Side-chain changes in a nanobody against a thiamine phosphate synthase/TenI domain protein

The target was a thiamine phosphate synthase/TenI domain-containing protein from Bacillaceae: MKLHLVTDGKHSSDLLISILADVHRYADAIHIREKDRSAGELAELVEILARKGVPKSKLIMNGRVDAAVRSGLAKVQLPAHGLPVKFVKEHYPYLGAGCSVHSVKEAIDREKDGADWLIAGHVFQTDSKNGLEPKGISFLQTICESVSIPVYAIGGVAPDVLPELKKLKVAGAAVMSYVFSADKPVDAAKELARKLKGGTADEDIL

The starting binder was this nanobody, numbered sequentially along its chain: DVQLQESGGGLVQAGGSLRLSCAASGSISDQLFTGWWRQAPGKEREFVARINSKPRSYLADSVKGRFTISIDSAENTLALQMNRLKPEDTAVYYCFALDWDEYWGQGTQVTVSS

The two are predicted to dock like this:
């Protein structure tokens, strides 16, 4: 299973750059979700990350197609109420485009419109979604049975729920607060990566 | 890891056709999509076409109606059929696969003489 990390918009540029320079080694993708930054600020962030050794191929711009194009990124993640994926595919066919979905109907419609992957949520209970009921495993399973493109779980993903996700046909998980709100984001990301790989890493290395 | 190897490039007269092929060491259908880019001398690399395993394809405006992209799942190959070739189609053509990593072939030269 693949690990996606999603930034939470709560870190200064210097701190965020420091975190991502380390955690990228444990992730398959990093979604830059920084709502309060301009396209120019996002492009500068991407260039600094690249100079710090974060491959641009691991970077996914959330929502800001203009910033993705300016930065030479290959992938975007489209929020549920953002630019339609059909529009993005028509005008930027070279971009990989994922869609955030919150229902089975949305998942089916986004695939029909040309989405390359889906992030479905929120699946589990999480403190960052105050007052919202989680969608649960059956929601995620129904999406995986209804579409043929990769599906990633988001919302309340932590090490204790990973065995349950492994029983499904999900392509992986997207994690925001477990990593970016942790005291030690690198340790949190490393733990998730190891458990998604099946818990063979450190014991087999020794 | 996916290794990509192009074949089928060469010299062709304007108005002619070529078929490029790309063999992959790993499953093409496991990629988000696969495709073709090209680079003419002194120019930046440009998008030509992409396709996924469903299949759904997208082509650059400059090649629509002339080029066709396809996947052969049984042979695990990607193909680009290029018809009505023009001198401006002269470039090195690169096979490309996108997963959460990017994979590129070594390139194959296509030269279209007037």
């Amino acid at each position: 299973m693949k690990l996606h990390l999603v930034t939470d918009g709560k870190h200064s540029s210097d701190l965020l750059i420091s975190i991502l320079a380390d955690v990228h080694r444990y992730a398959d993708a990093i979604h830059i979700r920084e709502k309060d930054r301009s396209a120019g600020e996002l492009a500068e962030l991407v260039e600094i990350l690249a100079r710090k050794g974060v491959p641009k191929s691991k970077l996914i711009m959330n929502g800001r197609v203009d910033a993705a194009v300016r930065s030479g990124l290959a992938k975007v993640q489209l929020p549920a109420h953002g630019l339609p994926v059909k529009f993005v595919k028509e005008h930027y066919p070279y971009l990989g485009a994922g869609c955030s979905v919150h229902s089975v109907k949305e998942a089916i419609d986004r695939e029909k419109d040309g989405a390359d992957w889906l992030i479905a949520g929120h699946v589990f209970q999480t403190d960052s979604k105050n007052g919202l009921e989680p969608k649960g495993i059956s929601f995620l399973q129904t999406i995986c049975e209804s579409v043929s493109i990769p599906v990633y779980a988001i919302g309340g993903v932590a090490p204790d729920v990973l065995p349950e996700l492994k029983k499904l046909k999900v392509a992986g998980a997207a994690v925001m607060s477990y990593v970016f709100s942790a005291d030690k984001p690198v340790d949190a990301a490393k733990e998730l990566a190891r458990k998604l790989k099946g818990g063979t890493a450190d014991e087999d290395i020794l | 890891d996916v290794q990509l190897q192009e074949s089928g490039g060469g010299l062709v007269q304007a108005g002619g056709s070529l078929r490029l092929s790309c063999a992959a060491s790993g499953s093409i259908s496991d990629q988000l999509f696969t495709g073709w880019w090209r680079q003419a001398p002194g120019k930046e690399r440009e998008f030509v076409a992409r396709i996924n395993s469903k299949p759904r394809s997208y082509l650059a405006d400059s090649v629509k109606g002339r080029f066709t992209i396809s996947i052969d799942s049984a042979e695990n190959t990607l193909a680009l059929q290029m018809n009505r070739l023009k001198p401006e189609d002269t470039a090195v053509y690169y096979c490309f696969a996108l997963d959460w990593d990017e994979y590129w072939g070594q390139g194959t030269q296509v030269t279209v003489s007037s």

All structures and binding outcomes were computed predictions, and none was measured experimentally.

The first design, Asp99Tyr in the binder's CDR3, was predicted to bind worse than its parent, the starting nanobody. Asp99 had formed a salt bridge with target Lys2 and a backbone hydrogen bond to target Lys75. The variant could not be placed reliably, perhaps because a bulky, neutral ring suited this basic spot poorly.

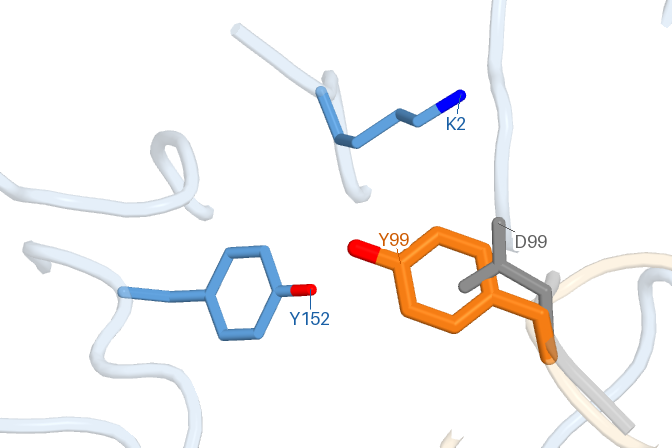
Asp99Tyr, with the old side chain gray, the new one orange, and target Lys2 and Tyr152 blue. These views use one predicted model apiece and draw its polar contacts as dashes; the discussion ignores those that don't recur across predictions.

Two changes were made to the binder, Ser29Leu+Leu98Met, and predicted binding stayed about the same. Position 29 in CDR1 had no persistent target contact with either side chain, while methionine at 98 in CDR3 lay against target Lys75 as leucine had. The parent was kept.

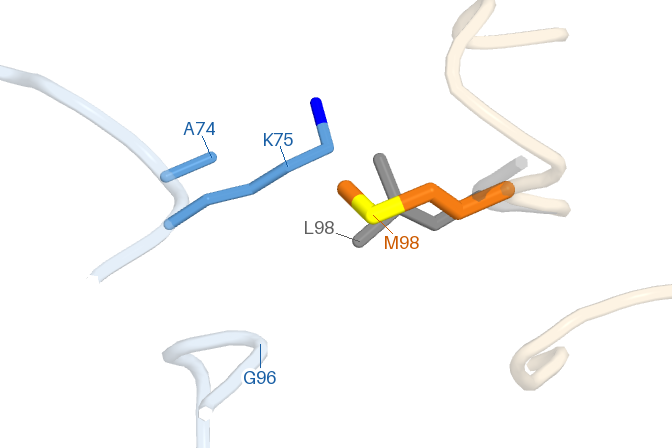
Leu98Met beside target Ala74, Lys75 and Gly96.

Relative to the parent, Phe33Glu in CDR1 greatly weakened the predicted association. Phe33 had rested on target Leu95, Gly96 and Asp116, and no dependable binding mode remained. Glutamate probably sacrificed this packing while bringing a negative charge near the target's aspartate.

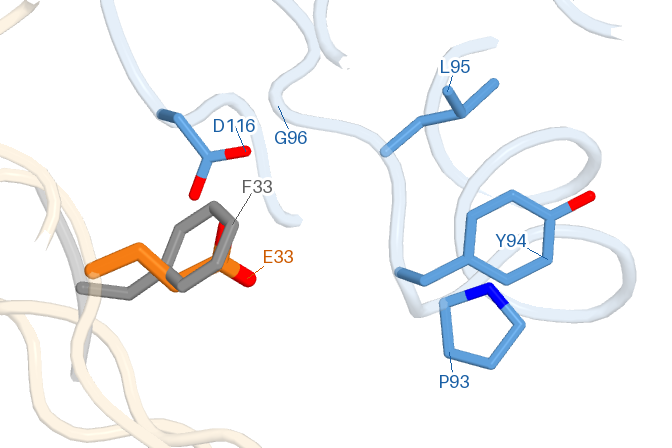
Phe33Glu superimposed on the parent's pose, near target Leu95, Gly96 and Asp116.

In the Asp99Leu variant, the modelled interaction was greatly weakened, and the binder's placement was uncertain. Leucine is closer to aspartate in shape than tyrosine is, so bulk alone seemed a poor explanation. Both replacements removed the carboxylate facing target Lys2.

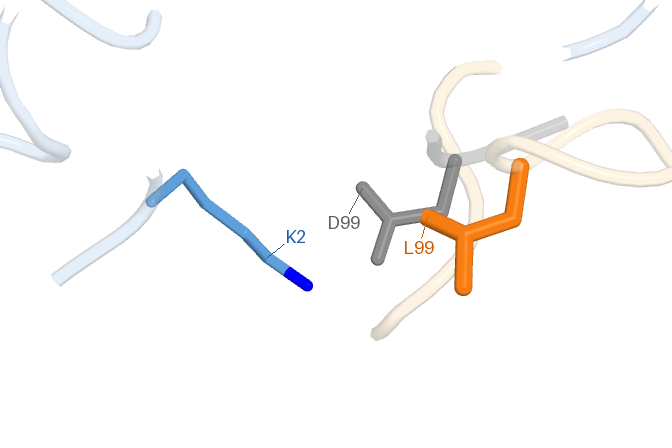
Asp99Leu beside target Lys2.

The predicted affinity conferred by Phe33Tyr trailed far behind that of the parent. A single added hydroxyl left no convincing complex, suggesting that the ring's site against target Leu95, Gly96 and Asp116 had little room for a polar extension.

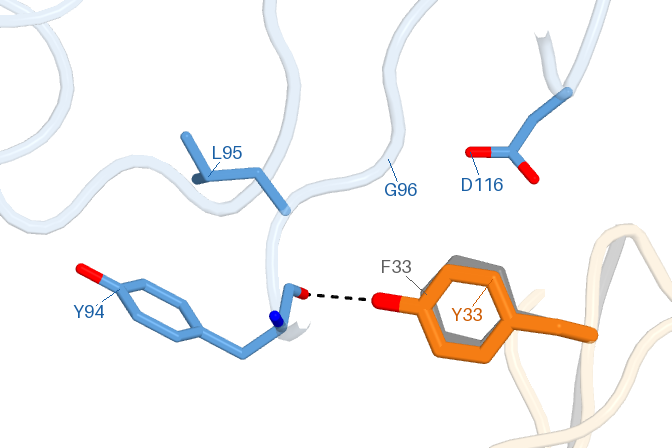
Phe33Tyr with target Tyr94, Leu95, Gly96 and Asp116.

For Leu32Glu in CDR1, the prediction was far worse binding. Leu32 had packed against target Trp117 and Pro150, whereas the variant found no settled position. Burying a carboxylate against these largely nonpolar rings would probably cost it water without supplying an opposite charge.

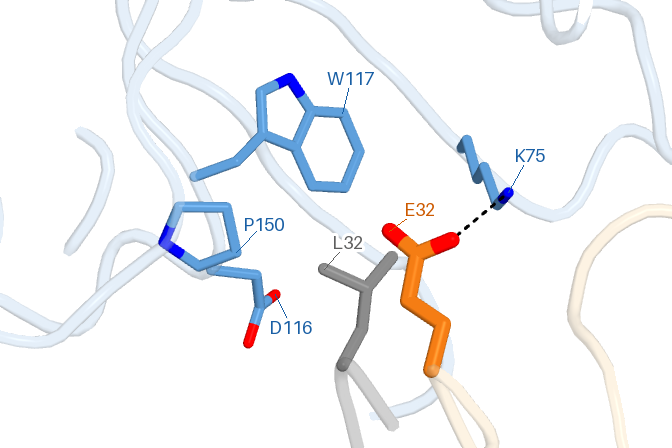
Leu32Glu near target Trp117 and Pro150.

The next change was Leu32Arg, and the computed outcome was a steep decline in binding. Again no reliable complex emerged. With both charges disfavored, the target's Trp117 and Pro150 patch appeared to require a hydrophobic partner.

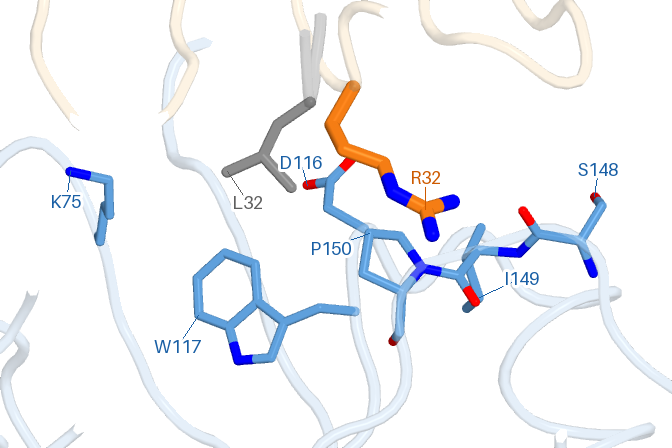
Leu32Arg overlaid on the parent's pose, near target Asp116, Trp117 and Pro150.

Relative to the parent, Gln31Phe+Leu98Glu strengthened the predicted association, and this design became the new parent. Glu98 formed a salt bridge with target Lys75, where leucine had only packed, while position 31 in CDR1 made no lasting contact before or after. Binder Asn52 gained a hydrogen bond to target Asp116, and binder Phe33 and Lys54 gained packing against target Trp117 and Glu111, respectively. Framework Trp37 lost its contact with target Tyr94. The new charge pair was chemically plausible, but neither change could be credited alone.

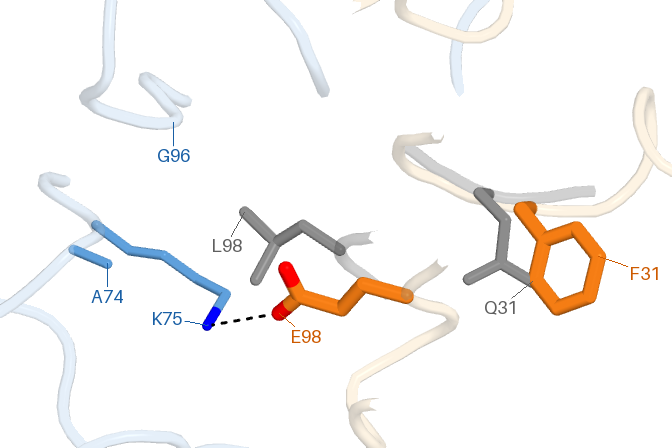
Gln31Phe+Leu98Glu with target Ala74, Lys75 and Gly96.

In the Phe33Trp variant, the predicted interaction was much weaker. The parent's phenyl ring had met target Gly96, Asp116 and Trp117, but the larger indole gave no trustworthy placement. As with tyrosine, this implied a closely fitted site.

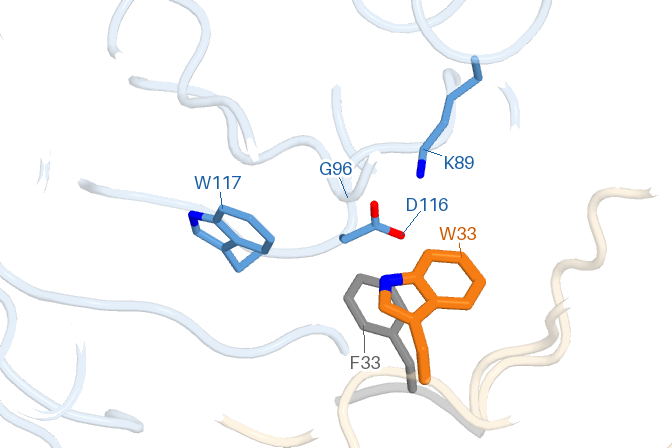
Phe33Trp among target Lys89, Gly96, Asp116 and Trp117.

The computed affinity conferred by Tyr58Phe in CDR2 exceeded that of the parent, and the change was carried forward. The ring stayed against target Lys89 and Pro93, and a hydrogen bond to the backbone of target Gly114 gave way to packing. Binder Arg50 exchanged a hydrogen bond to the target's Pro93 backbone for packing against target Tyr94, while binder Phe33 and Arg56 lost contact with target Trp117 and Gly114, respectively. The hydroxyl's bond may not have repaid the cost of burying it.

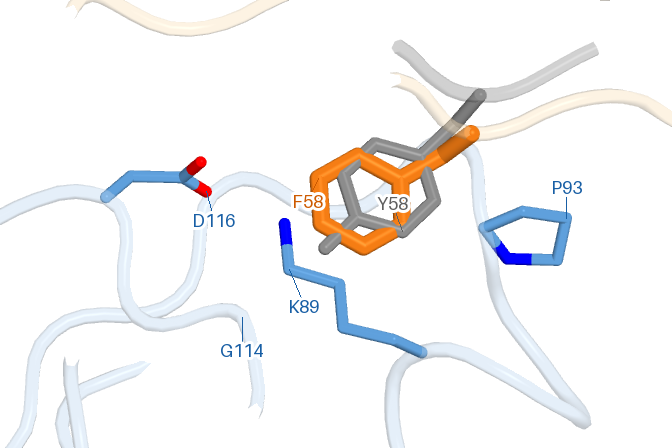
Tyr58Phe beside target Lys89, Pro93 and Gly114.

Ser53Tyr+Phe58Leu, both in CDR2, was predicted to bind far worse. Ser53 had only grazed the target loop from Ser148 to Pro150, and Phe58 had covered target Lys89, Pro93 and Gly114. The variant had no well-defined pose, which could have reflected crowding at 53, loss of the flat ring at 58, or both.

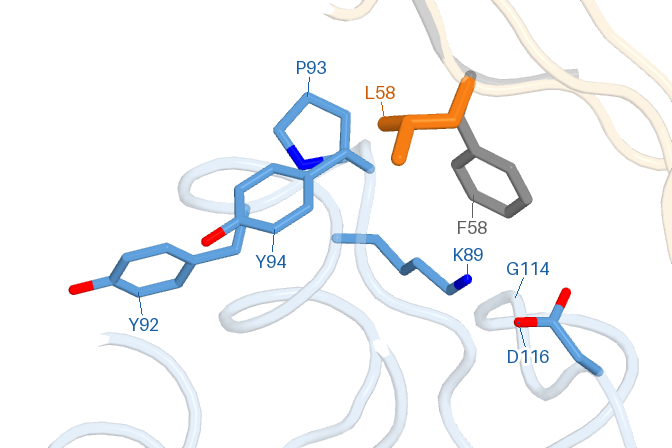
Phe58Leu superimposed on the parent's pose, near target Lys89, Pro93 and Gly114.

The binder then received Phe33Tyr+Ser53Gly, and the outcome was a decline in predicted binding. Tyr33 kept the contacts with target Gly96 and Asp116, while Gly53 brushed target Ser148 and Ile149 but no longer Pro150. Binder Arg50 and Arg56 regained their contacts with target Pro93 and Gly114, respectively. The contacts explained little, although the earlier Phe33Tyr result made the hydroxyl a likely cause.

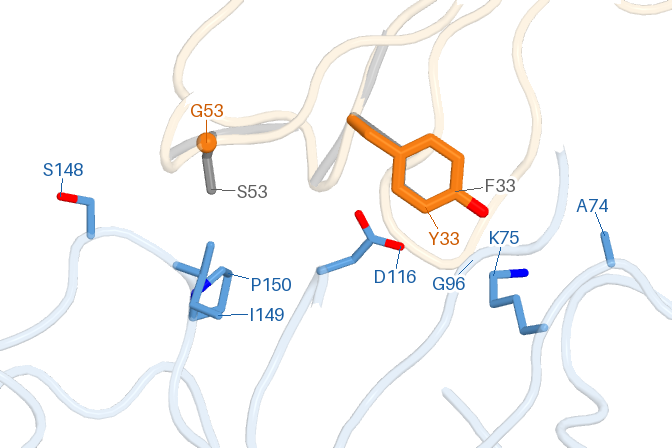
Phe33Tyr+Ser53Gly with target Gly96, Asp116 and Ser148 to Pro150.

Relative to the parent, Asn52Val+Asp99Ser sharply weakened the modelled association and left the binding mode unresolved. Asn52 in CDR2 had hydrogen-bonded to target Asp116 and the backbone of target Ala115, and Asp99 had paired with target Lys2. Valine's side chain cannot form hydrogen bonds and serine is uncharged, so either change could have been responsible.

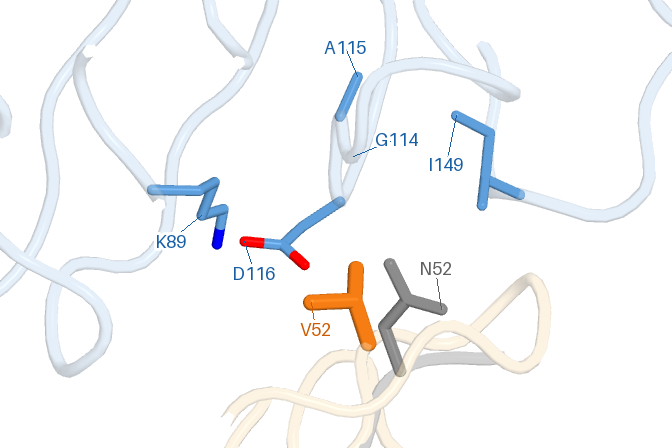
Asn52Val overlaid on the parent's pose, near target Ala115 and Asp116.

In the Ile28Leu+Lys54Ala variant, the predicted interaction was strengthened, and both changes passed into the parent. Position 28 in CDR1 had no stable target contact in either form, and Ala54 in CDR2 lay against the target's helical Glu111 as lysine had. Binder Arg56 regained packing against target Gly114, while binder Asp99 traded its salt bridge with target Lys2 for a backbone hydrogen bond. These shifts did not clearly explain the gain, but suggested that this salt bridge was not the sole reason for aspartate's value.

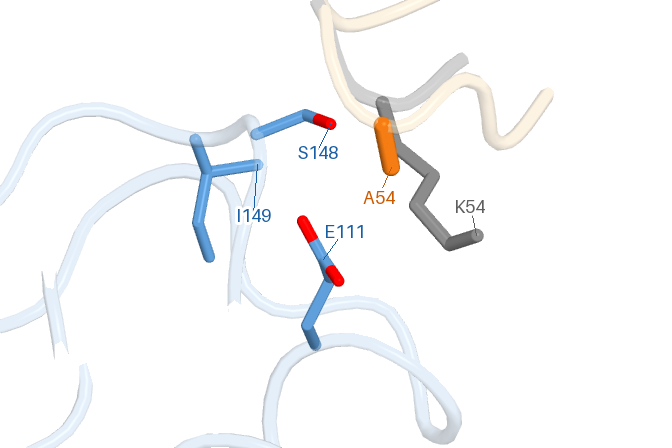
Lys54Ala beside target Glu111, Ser148 and Ile149.

The expected affinity conferred by Ser53Ala+Arg56Asn in CDR2 roughly equalled that of the parent, which was retained. Ala53 packed against target Ile149. Asn56 still touched target Gly114 and hydrogen-bonded to the target backbone at Glu111 instead of Lys112, so a shorter, neutral donor seemed adequate. Binder Asp99 lost its backbone bond to target Lys2.

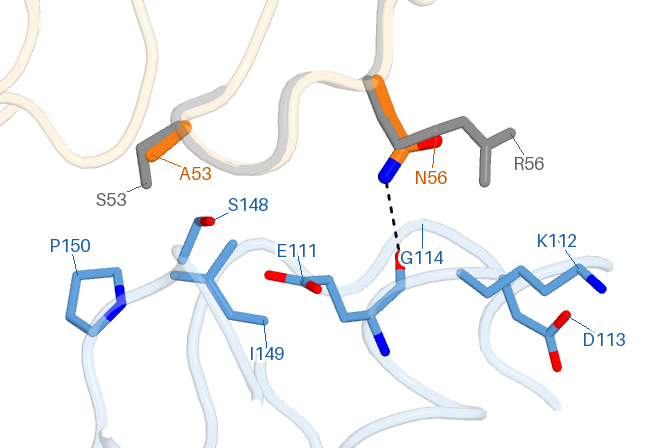
Ser53Ala+Arg56Asn with target Glu111, Lys112, Gly114 and Ile149.

For Glu98Met, the prediction was essentially no difference in binding, and glutamate was kept. Packing replaced the salt bridge with target Lys75, and binder Asp99 again lost its backbone bond. The charge at 98 thus appeared dispensable, casting doubt on it as the source of the gain from Gln31Phe+Leu98Glu.

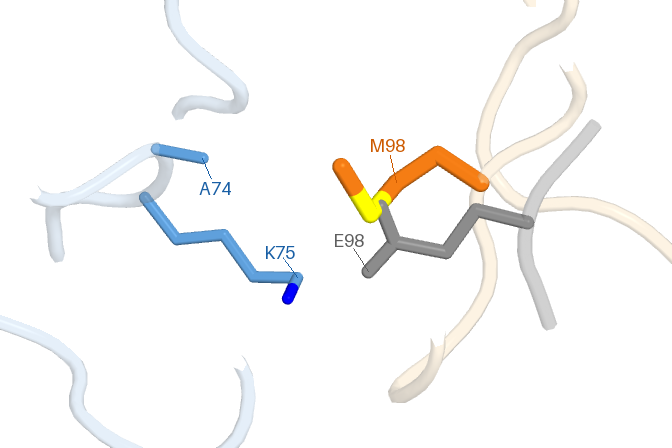
Glu98Met beside target Ala74 and Lys75.

A single change was made in CDR2, Arg50Val, and predicted binding declined severely. Despite lying near the like charge of target Lys89, Arg50 had hydrogen-bonded to the backbone of target Tyr94 and Leu95. Valine scarcely reached target Pro93, and the return of the salt bridge between binder Asp99 and target Lys2 did not compensate. Arginine's reach and hydrogen bonds apparently outweighed any repulsion.

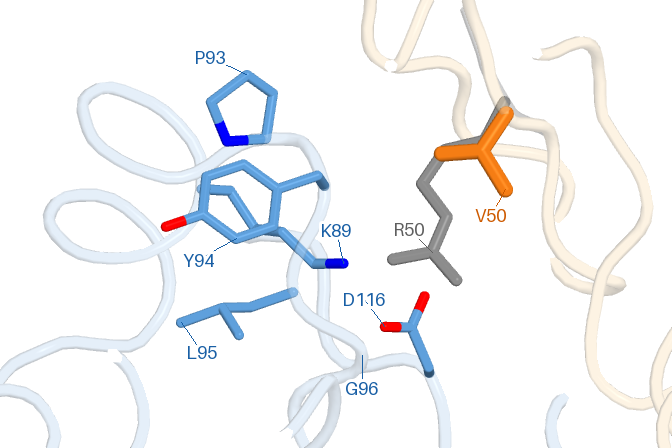
Arg50Val with target Lys89, Pro93, Tyr94 and Leu95.

Relative to the parent, Arg56Lys+Glu98Tyr did not appreciably alter the predicted association and was not adopted. Lys56 preserved the hydrogen bond to the backbone of target Lys112 and packed there instead of at Gly114. Tyr98 leaned on target Lys75 in place of the salt bridge. Binder Trp100 lost contact with that lysine, and binder Asp99 lost its backbone bond to target Lys2, without evident net cost.

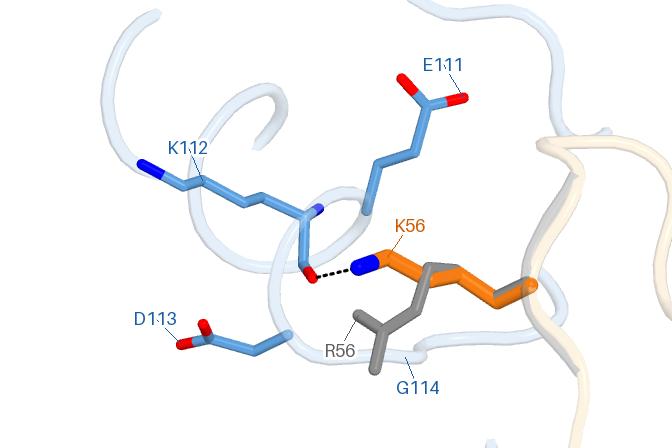
Arg56Lys beside target Glu111 to Gly114.

The best design carried Ile28Leu+Gln31Phe+Lys54Ala+Tyr58Phe+Leu98Glu. It had a confidently modelled interface and was predicted to bind far better than the starting nanobody.

Its sequence was: DVQLQESGGGLVQAGGSLRLSCAASGSLSDFLFTGWWRQAPGKEREFVARINSAPRSFLADSVKGRFTISIDSAENTLALQMNRLKPEDTAVYYCFAEDWDEYWGQGTQVTVSS

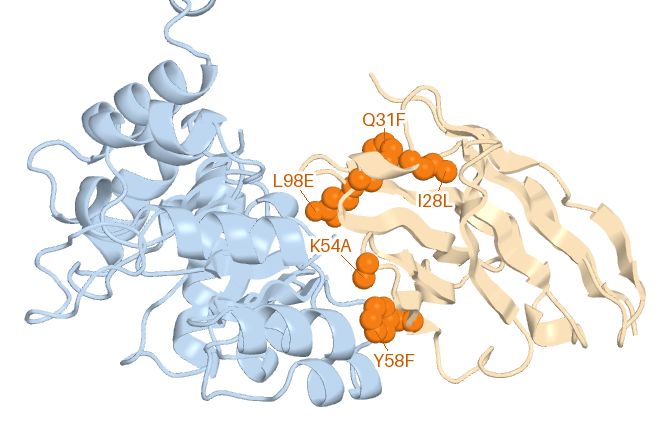
The final complex, with the target pale blue, the binder pale orange and side chains differing from the start as orange spheres.

Overall, the predictions favored a binder with closely fitted hydrophobic residues in CDR1: leucine at 32 against target Trp117 and Pro150, and phenylalanine at 33 against target Gly96 and Asp116. In CDR2 they favored arginine at 50, bonding to the target backbone, and phenylalanine over tyrosine at 58. In CDR3 they favored aspartate at 99 near target Lys2. Binder Asn52 and Ala54 also seemed worth keeping, though neither was tested alone. Binder Trp100 spanned several target strands, including His4, Ile60, Trp117 and Tyr152, and framework Trp37 and Phe47 covered target Tyr94 in the final model, but these three were never varied.

The binder appeared more tolerant at 56, where each side chain tried could hydrogen-bond to the target backbone, and at 98, where acidic, aliphatic and aromatic residues all met target Lys75. The predictions argued against charge at 32, an acidic or enlarged side chain at 33, a short nonpolar residue at 50, and hydrophobic replacements at 99.